# Nanobody variants against a Chryseobacterium helix-turn-helix regulator

The starting design is a 122-residue nanobody (VHH) modelled against a helix-turn-helix transcriptional regulator from Chryseobacterium, possibly one domain of the protein.

Target sequence: KMIQEKLRTLRKQKKMSQETMAKILSTDTSSYSRKENGKSKIHDDEWEKLAKALEVSVDDIKESEFSGNCSQ

Starting nanobody: QVQLQESGGGLVQPGGSLRLSCSASGSISGIFAMGWYRQALGKQRELVANIFTGGITDYIDSVKGRFTISRDNAKNMVYLQMNSLKPEDTAVYFCNALPVPKRVTEIVSDYWGQGTQVTVSS

The two are predicted to dock like this:
């Protein structure tokens, strides 16, 4: 699991709260916060929903597999 | 360039209602979000409500159930219906528009109105 730095940065740039992102995923704010902080998985369908709401591509918000943002 | 103009502020008794309007003009295509911020005397400007593309809304907790943001895309208007007003709601209210960036990594500046005073006297 990876800290979602690209997602967090873009969400803040677009002035979206974690509560709004949770609404997009039909979940609660604490569950979204865990996803953004890398403590729970973001599934493929969730990536598509987030990308659509932010009006970007999934590649703009999803960390690459070789990213150094993974915690041990 | 986008120009924003607020209206509808004024003096009201506690428990009363006001409706703020914000007219957007200029190059208004490409606006991702519009919203209302407020600044009380001696405090930092704070978000009150946003409405995003697709109609999703967001509010700070202190106004939930009392304030309603809405948008009329045909008229390029955003509204803030404020009910059950409290002295704590006294502030200058600013309309804000956030453009869609030209590139994902672009840092874009918001557009701001001049503000409209809301005073809830007690």
């Amino acid at each position: 699991k990876m800290i979602q730095e690209k997602l967090r940065t873009l969400r803040k740039q677009k002035k979206m709260s974690q509560e709004t992102m949770a609404k997009i995923l039909s979940t609660d704010t604490s569950s979204y916060s865990r996803k953004e902080n890398g403590k729970s998985k973001i599934h493929d369908d969730e990536w598509e929903k987030l990308a659509k709401a932010l009006e970007v591509s999934v590649d703009d918000i999803k960390e690459s597999e070789f990213s150094g943002n993974c915690s041990q | 360039q986008v120009q924003l103009q607020e209206s509808g502020g004024g003096l009201v008794q506690p428990g009363g209602s006001l409706r703020l309007s914000c007219s957007a003009s200029g190059s208004i295509s490409g606006i991702f979000a519009m919203g209302w911020y407020r600044q009380a005397l001696g405090k930092q400007r704070e978000l009150v409500a946003n409405i995003f593309t697709g109609g999703i809304t967001d509010y700070i907790d202190s106004v939930k159930g009392r304030f309603t943001i809405s948008r009329d895309n045909a008229k390029n208007m955003v509204y803030l219906q404020m009910n059950s007003l409290k002295p704590e709601d006294t502030a200058v209210y600013f309309c804000n528009a956030l453009p869609v960036p030209k590139r994902v990594t672009e840092i874009v500046s918001d557009y701001w109105g001049q503000g409209t005073q809301v005073t809830v006297s007690s």

All structures and binding effects here are computed rather than measured. Residues are numbered sequentially along each chain, not by an antibody scheme.

The nanobody sits across the target's K15–S17 loop and nearby helices. In CDR1, F32 rests against target K14, M16, L54 and E55. CDR2 lies along the loop and the following helix, with F52 on target M16, I56 on I24, and D58 hydrogen-bonded to S17 and T20. From CDR3, L98 and D110 meet target K15, while V104 touches L10 and D60.

Each variant is compared with the parent, the best design up to that point.

## 1. I56W

Q: What does I56W, in CDR2, do to predicted binding?

A: Predicted binding is stronger. I56 touches only target I24, whereas W56 covers T20, K23 and I24. The broad indole ring probably suits this helix face because it can bury the nonpolar parts of several side chains at once. Nearby, binder T57 gains a backbone hydrogen bond to target T20, and D58 is no longer close to the like-charged target E19. This variant becomes the parent.

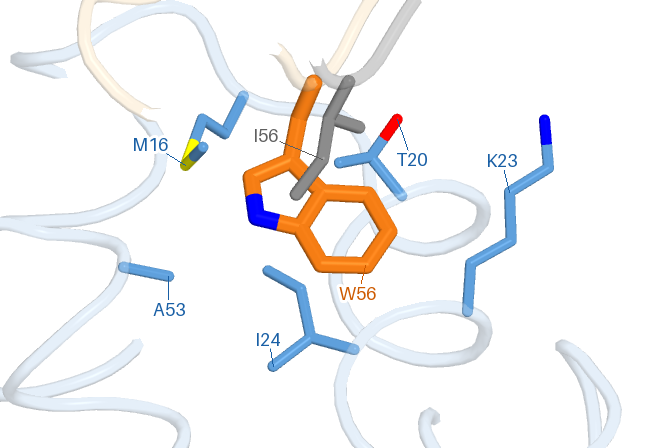
I56W beside target T20, K23 and I24, with the old side chain gray, the new one orange and target residues blue. Each close-up shows one of several predicted models, with close polar atoms joined by dashes; the text follows the consensus of the predictions, so the two can differ.

## 2. F32L/G54A/L98F/V104D

Q: How does F32L/G54A/L98F/V104D, spanning all three CDRs, compare with the parent?

A: Predicted affinity is far lower, and no reliable pose emerges. F32L removes the ring lying on target K14, L54 and E55, while V104D puts a carboxylate where valine touched nonpolar L10 and acidic D60. G54A and L98F add bulk near target E55 and K14. The blame cannot be assigned, and the parent stays.

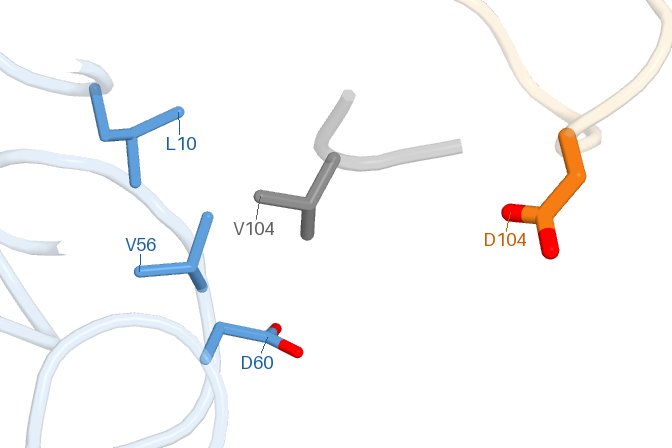
V104D laid onto the parent's pose, with target L10, V56 and D60.

## 3. T53G

Q: What follows from T53G in CDR2?

A: The replacement is predicted to be neutral. T53 hydrogen-bonds to target E55, which glycine only grazes, so that bond appears to contribute little. T53 is kept.

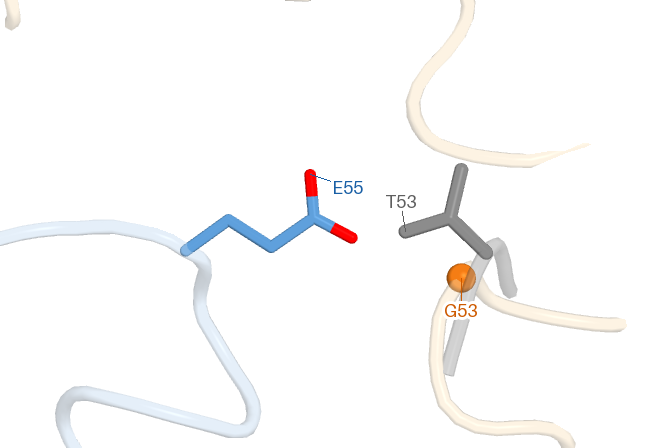
T53G next to target E55.

## 4. D58E/V100G/V104I/S109Y

Q: What is the effect of D58E in CDR2 together with V100G/V104I/S109Y in CDR3?

A: The combination is computed to be favorable. E58 keeps aspartate's hydrogen bonds to target S17 and T20 and adds packing against T20. I104 leaves target D60 to lie along K6, T9 and L10, with a backbone hydrogen bond to Q13. G100 only brushes the target, and Y109 makes no lasting contact.

Binder P101 also settles against target L10 and Q13, although the T57 bond to target T20 and a salt bridge from framework K64 to target E19 are lost. This variant alone cannot credit any one replacement. All four pass into the new parent.

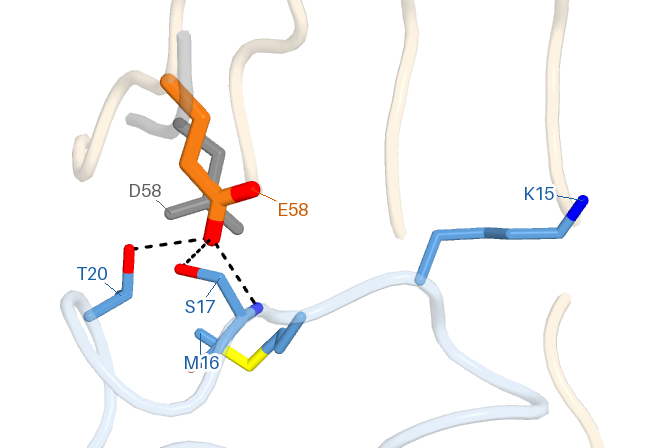
D58E with target K15, M16, S17 and T20.

## 5. P101E

Q: How does the design respond to P101E in CDR3?

A: Predicted binding is much weaker, with no dependable pose. P101 sits against target L10 and Q13 and makes a backbone hydrogen bond to K14. Glutamate probably removes a restraint on the loop's shape while bringing charge to a partly nonpolar surface. Proline stays.

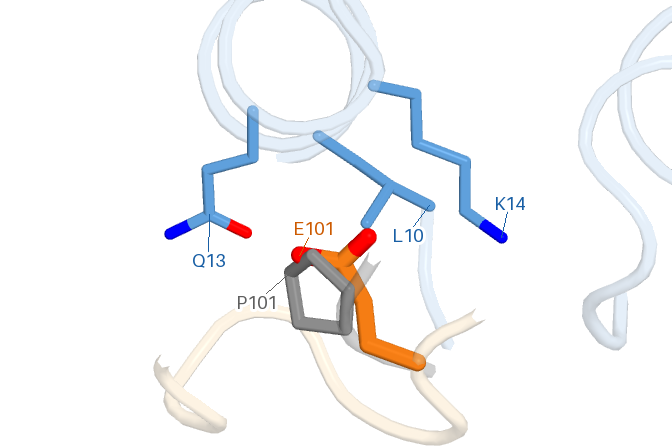
P101E near target L10, Q13 and K14.

## 6. I104V

Q: What happens when I104V restores the starting residue at this CDR3 position?

A: Predicted affinity is essentially unchanged. Valine loses contact with target L10 but retains K6, T9 and the backbone bond to Q13. Isoleucine's extra carbon therefore seems unlikely to explain the gain in variant 4. The parent keeps I104.

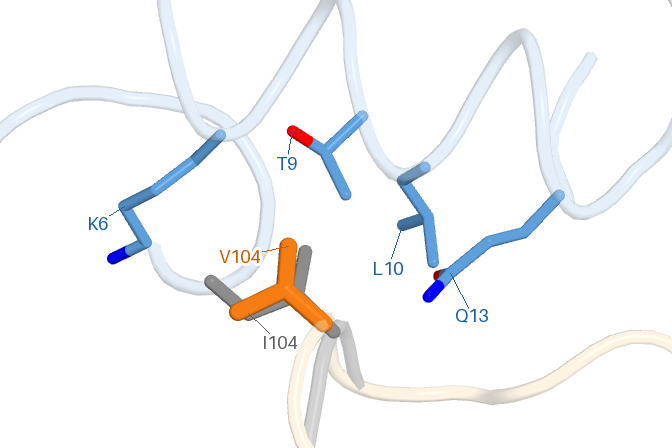
I104V beside target K6, T9, L10 and Q13.

## 7. F32Y/F52M/W56F/K102L

Q: Where does F32Y/F52M/W56F/K102L stand relative to the parent?

A: It is predicted to be strongly deleterious and yields no trustworthy pose. Binder F32 and F52, which both touch target M16, gain a hydroxyl and lose a ring, respectively. W56F shrinks the surface covering target T20, K23 and I24. K102L removes a charge near target K14, but alters a residue that hydrogen-bonds to the backbone of E55. These effects cannot be separated, and none of the replacements is kept.

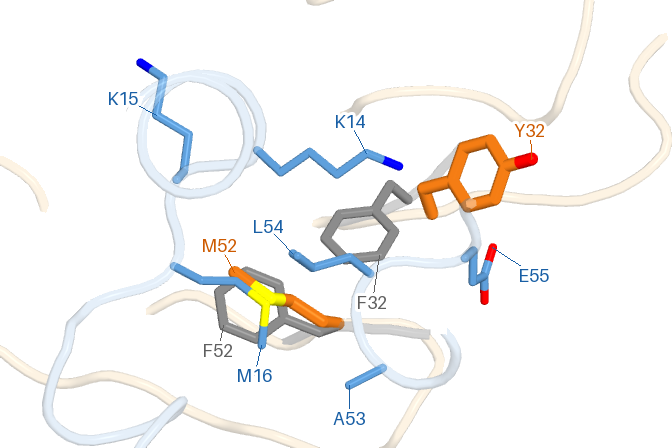
F32Y and F52M laid onto the parent's pose, with target K14, K15, M16, L54 and E55.

## 8. E58D

Q: What does returning to aspartate with E58D do in CDR2?

A: Predicted affinity is much lower, and the model finds no convincing pose. E58 hydrogen-bonds to target T20 and to both the side chain and backbone of S17. Aspartate has the same charge but is one carbon shorter. Since D58 made these bonds in earlier designs, the extra reach may matter specifically with the remodelled CDR3. E58 remains.

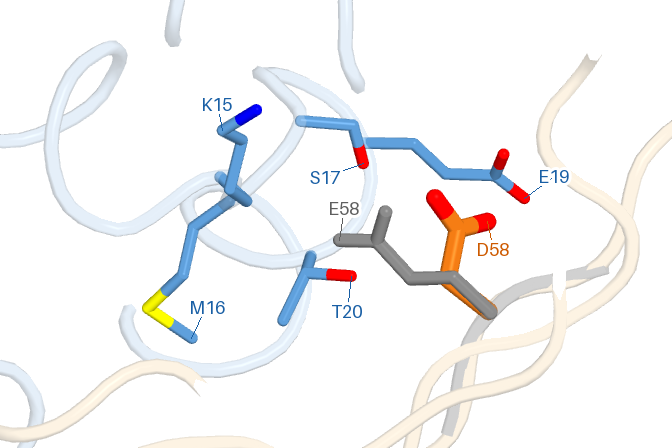
E58D laid onto the parent's pose, with target M16, S17, E19 and T20.

## 9. L98S

Q: How does L98S, in CDR3, affect the design?

A: It is predicted to be beneficial. Leucine lies against target K14 and K15, and serine keeps only the K15 contact, but binder N96 gains a hydrogen bond to K15. A small polar side chain may give the lysine room to reach that partner. The variant takes over as parent.

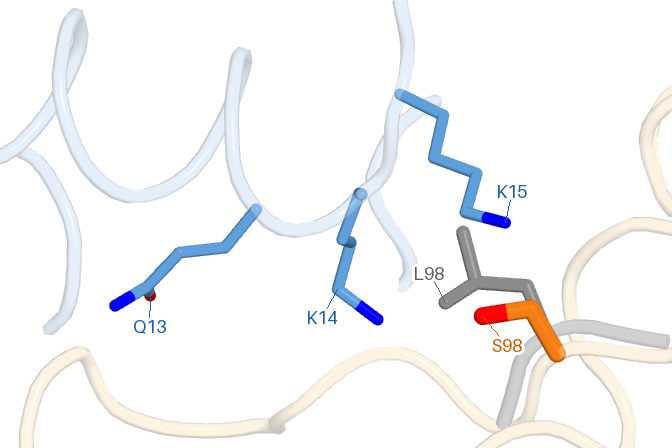
L98S near target Q13, K14 and K15.

## 10. T53N

Q: What comes of T53N in CDR2?

A: Predicted binding is about the same. Asparagine preserves the hydrogen bond to target E55 and adds some packing against it. As with T53G, altering this contact makes little difference, and threonine stays.

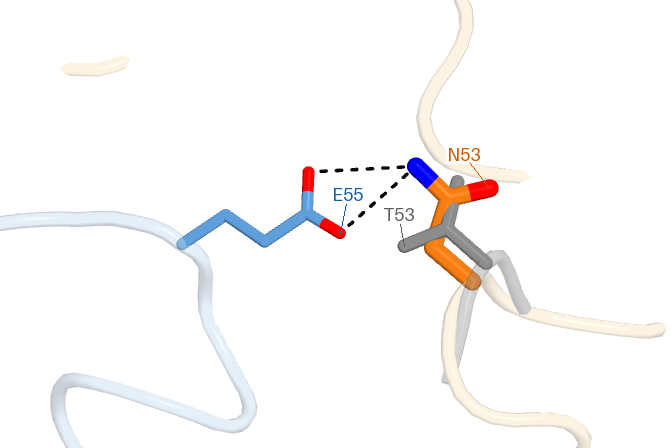
T53N next to target E55.

## 11. F32L/F52W/S98E/I104V

Q: How does F32L/F52W/S98E/I104V fare?

A: The set is computed to be highly unfavorable, without a reliable pose. F32L cuts down a side chain with broad target contact, F52W enlarges the ring against target K15 and M16, and S98E brings a longer, charged group beside K15. I104V was neutral alone, so suspicion falls on those three without singling one out. The parent is retained.

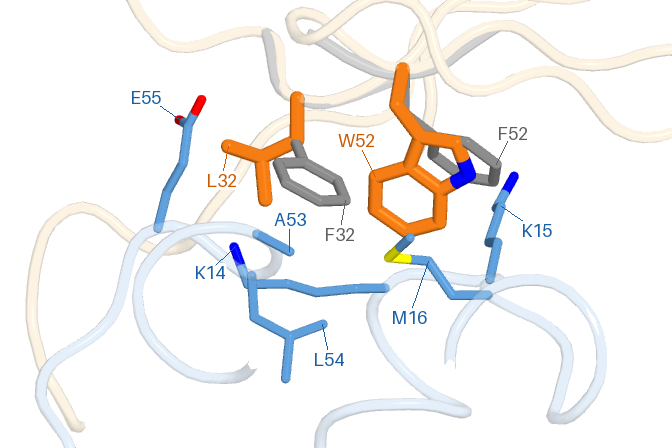
F32L and F52W laid onto the parent's pose, with target K14, K15, M16, L54 and E55.

## 12. S29A

Q: What is the result of S29A in CDR1?

A: It is predicted to be neutral. Neither serine nor alanine makes sustained contact with the target, so the hydroxyl has no evident role at the interface. S29 is kept.

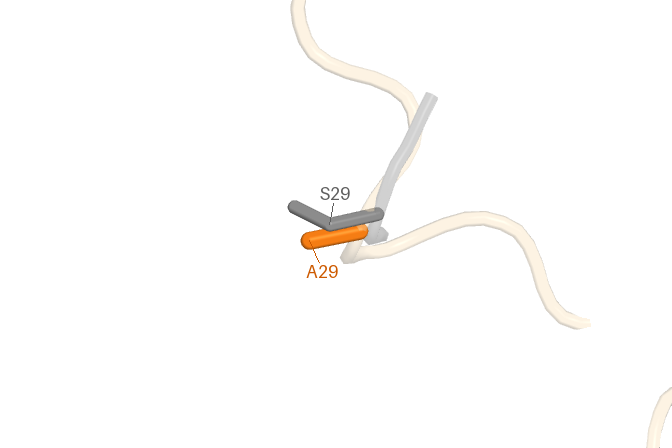
S29A, with no target residue close enough to be drawn.

## 13. E58S

Q: How does E58S, in CDR2, change predicted binding?

A: Predicted binding is far weaker, and no credible pose is found. E58 lies against target M16, S17 and T20 and hydrogen-bonds to the last two. Serine is polar too, but short and uncharged. Together with E58D, this suggests that the current design needs a hydrogen-bond acceptor with glutamate's reach. The parent stays.

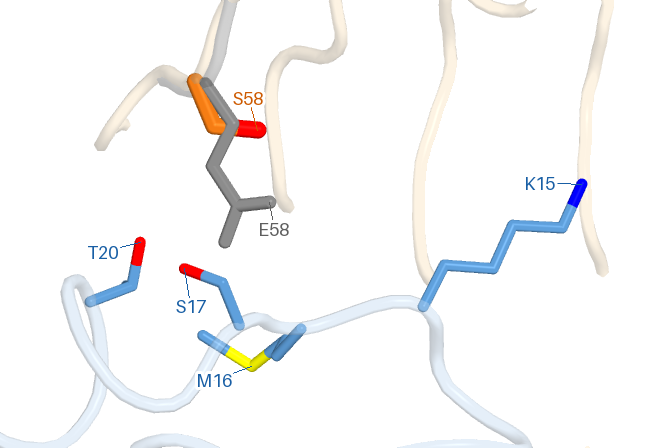
E58S laid onto the parent's pose, with target M16, S17 and T20.

## 14. F52Y/W56I/S98L/G100R

Q: What do F52Y/W56I in CDR2 and S98L/G100R in CDR3 do together?

A: Predicted affinity is far lower, and the pose shifts. Y52 gains a hydrogen bond to the backbone of target K15, and R100 forms a salt bridge with E55. However, I56 covers only target I24, and L98 returns to K14 and K15. Binder E58 loses its bond to the S17 backbone, and framework Y37 loses one to K15.

W56I and S98L undo replacements that each helped alone, which plausibly accounts for some of the decline. The roles of Y52 and R100 remain unresolved, and the variant is dropped.

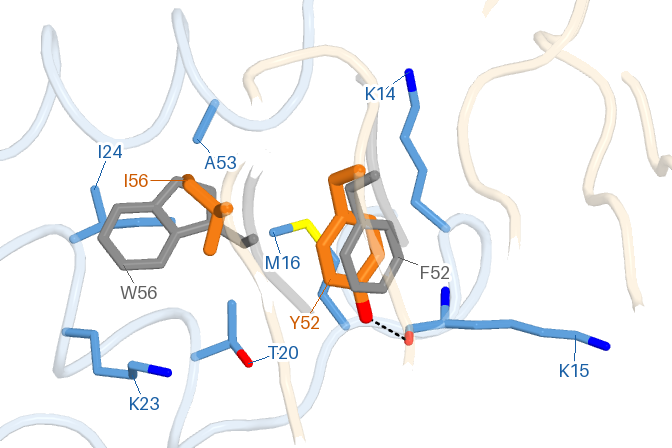
F52Y and W56I with target K15, M16, T20, K23 and I24.

## 15. I104V

Q: What does I104V do in CDR3 now that the parent carries S98?

A: Predicted binding again stays level. Valine touches target K6, T9 and L10 and keeps the backbone bond to Q13. Either branched side chain seems to fit this helix, and I104 is retained.

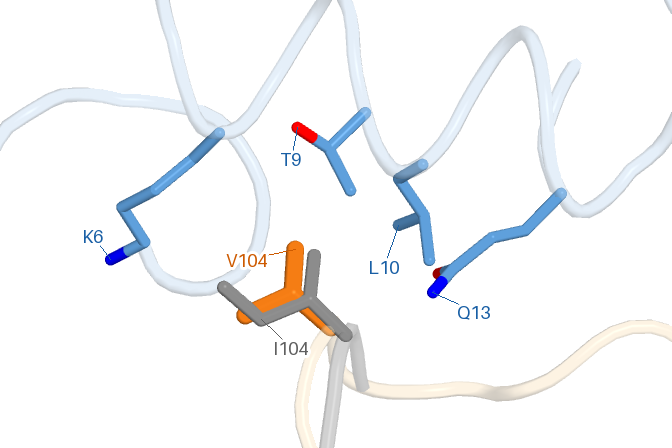
I104V beside target K6, T9, L10 and Q13.

## 16. F32W/E58S/S98G/I104Y

Q: What is the outcome of F32W/E58S/S98G/I104Y?

A: The variant is predicted to be severely deleterious and has no dependable pose. F32W and I104Y add bulk against target M16 and L10, respectively, while S98G removes the side chain beside K15. E58S, which shortens the partner of target S17 and T20, caused a similar decline alone, so little can be concluded about the other three. The parent stands.

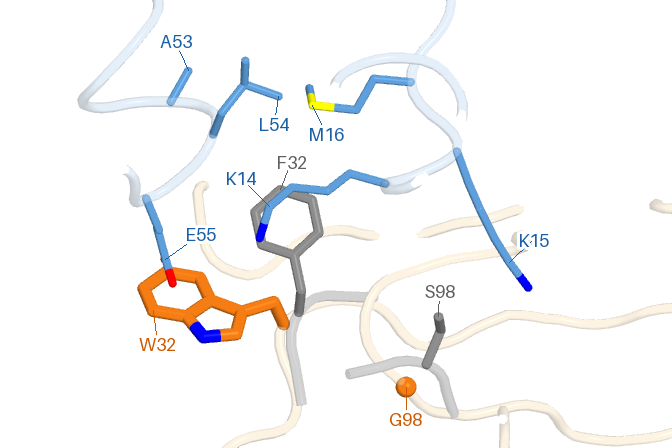
F32W and S98G laid onto the parent's pose, with target K14, K15, M16, L54 and E55.

## What the predictions favor

The best design is variant 9, carrying I56W/D58E/L98S/V100G/V104I/S109Y. Its predicted binding is far stronger than that of the start, and its modelled interface is moderately confident.

Final nanobody: QVQLQESGGGLVQPGGSLRLSCSASGSISGIFAMGWYRQALGKQRELVANIFTGGWTEYIDSVKGRFTISRDNAKNMVYLQMNSLKPEDTAVYFCNASPGPKRITEIVYDYWGQGTQVTVSS

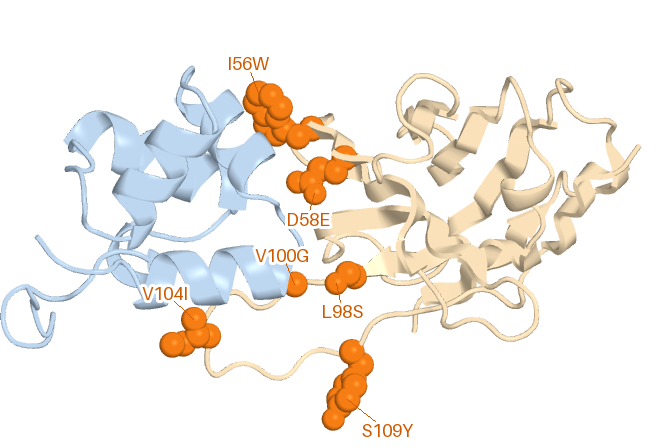
The whole final complex, with the target pale blue, the binder pale orange and side chains that differ from the start as orange spheres.

The predictions favor a broad aromatic side chain at binder position 56, covering target T20, K23 and I24, and glutamate at 58, reaching S17 and T20. Around target K15 they favor a polar setting, with small S98, hydrogen bonds from Y37 and N96, and a salt bridge from D110. Against the helix bearing target T9, L10 and Q13, they favor proline at binder 101 and either isoleucine or valine at 104.

Binder F32 and F52 flank target M16 and are safest left as phenylalanine, though neither is tested alone. Binder positions 29 and 53 tolerate the replacements tried. In this design, the changes to avoid are shortening E58, putting glutamate in place of P101, and giving up W56 or S98 for the original aliphatic residues.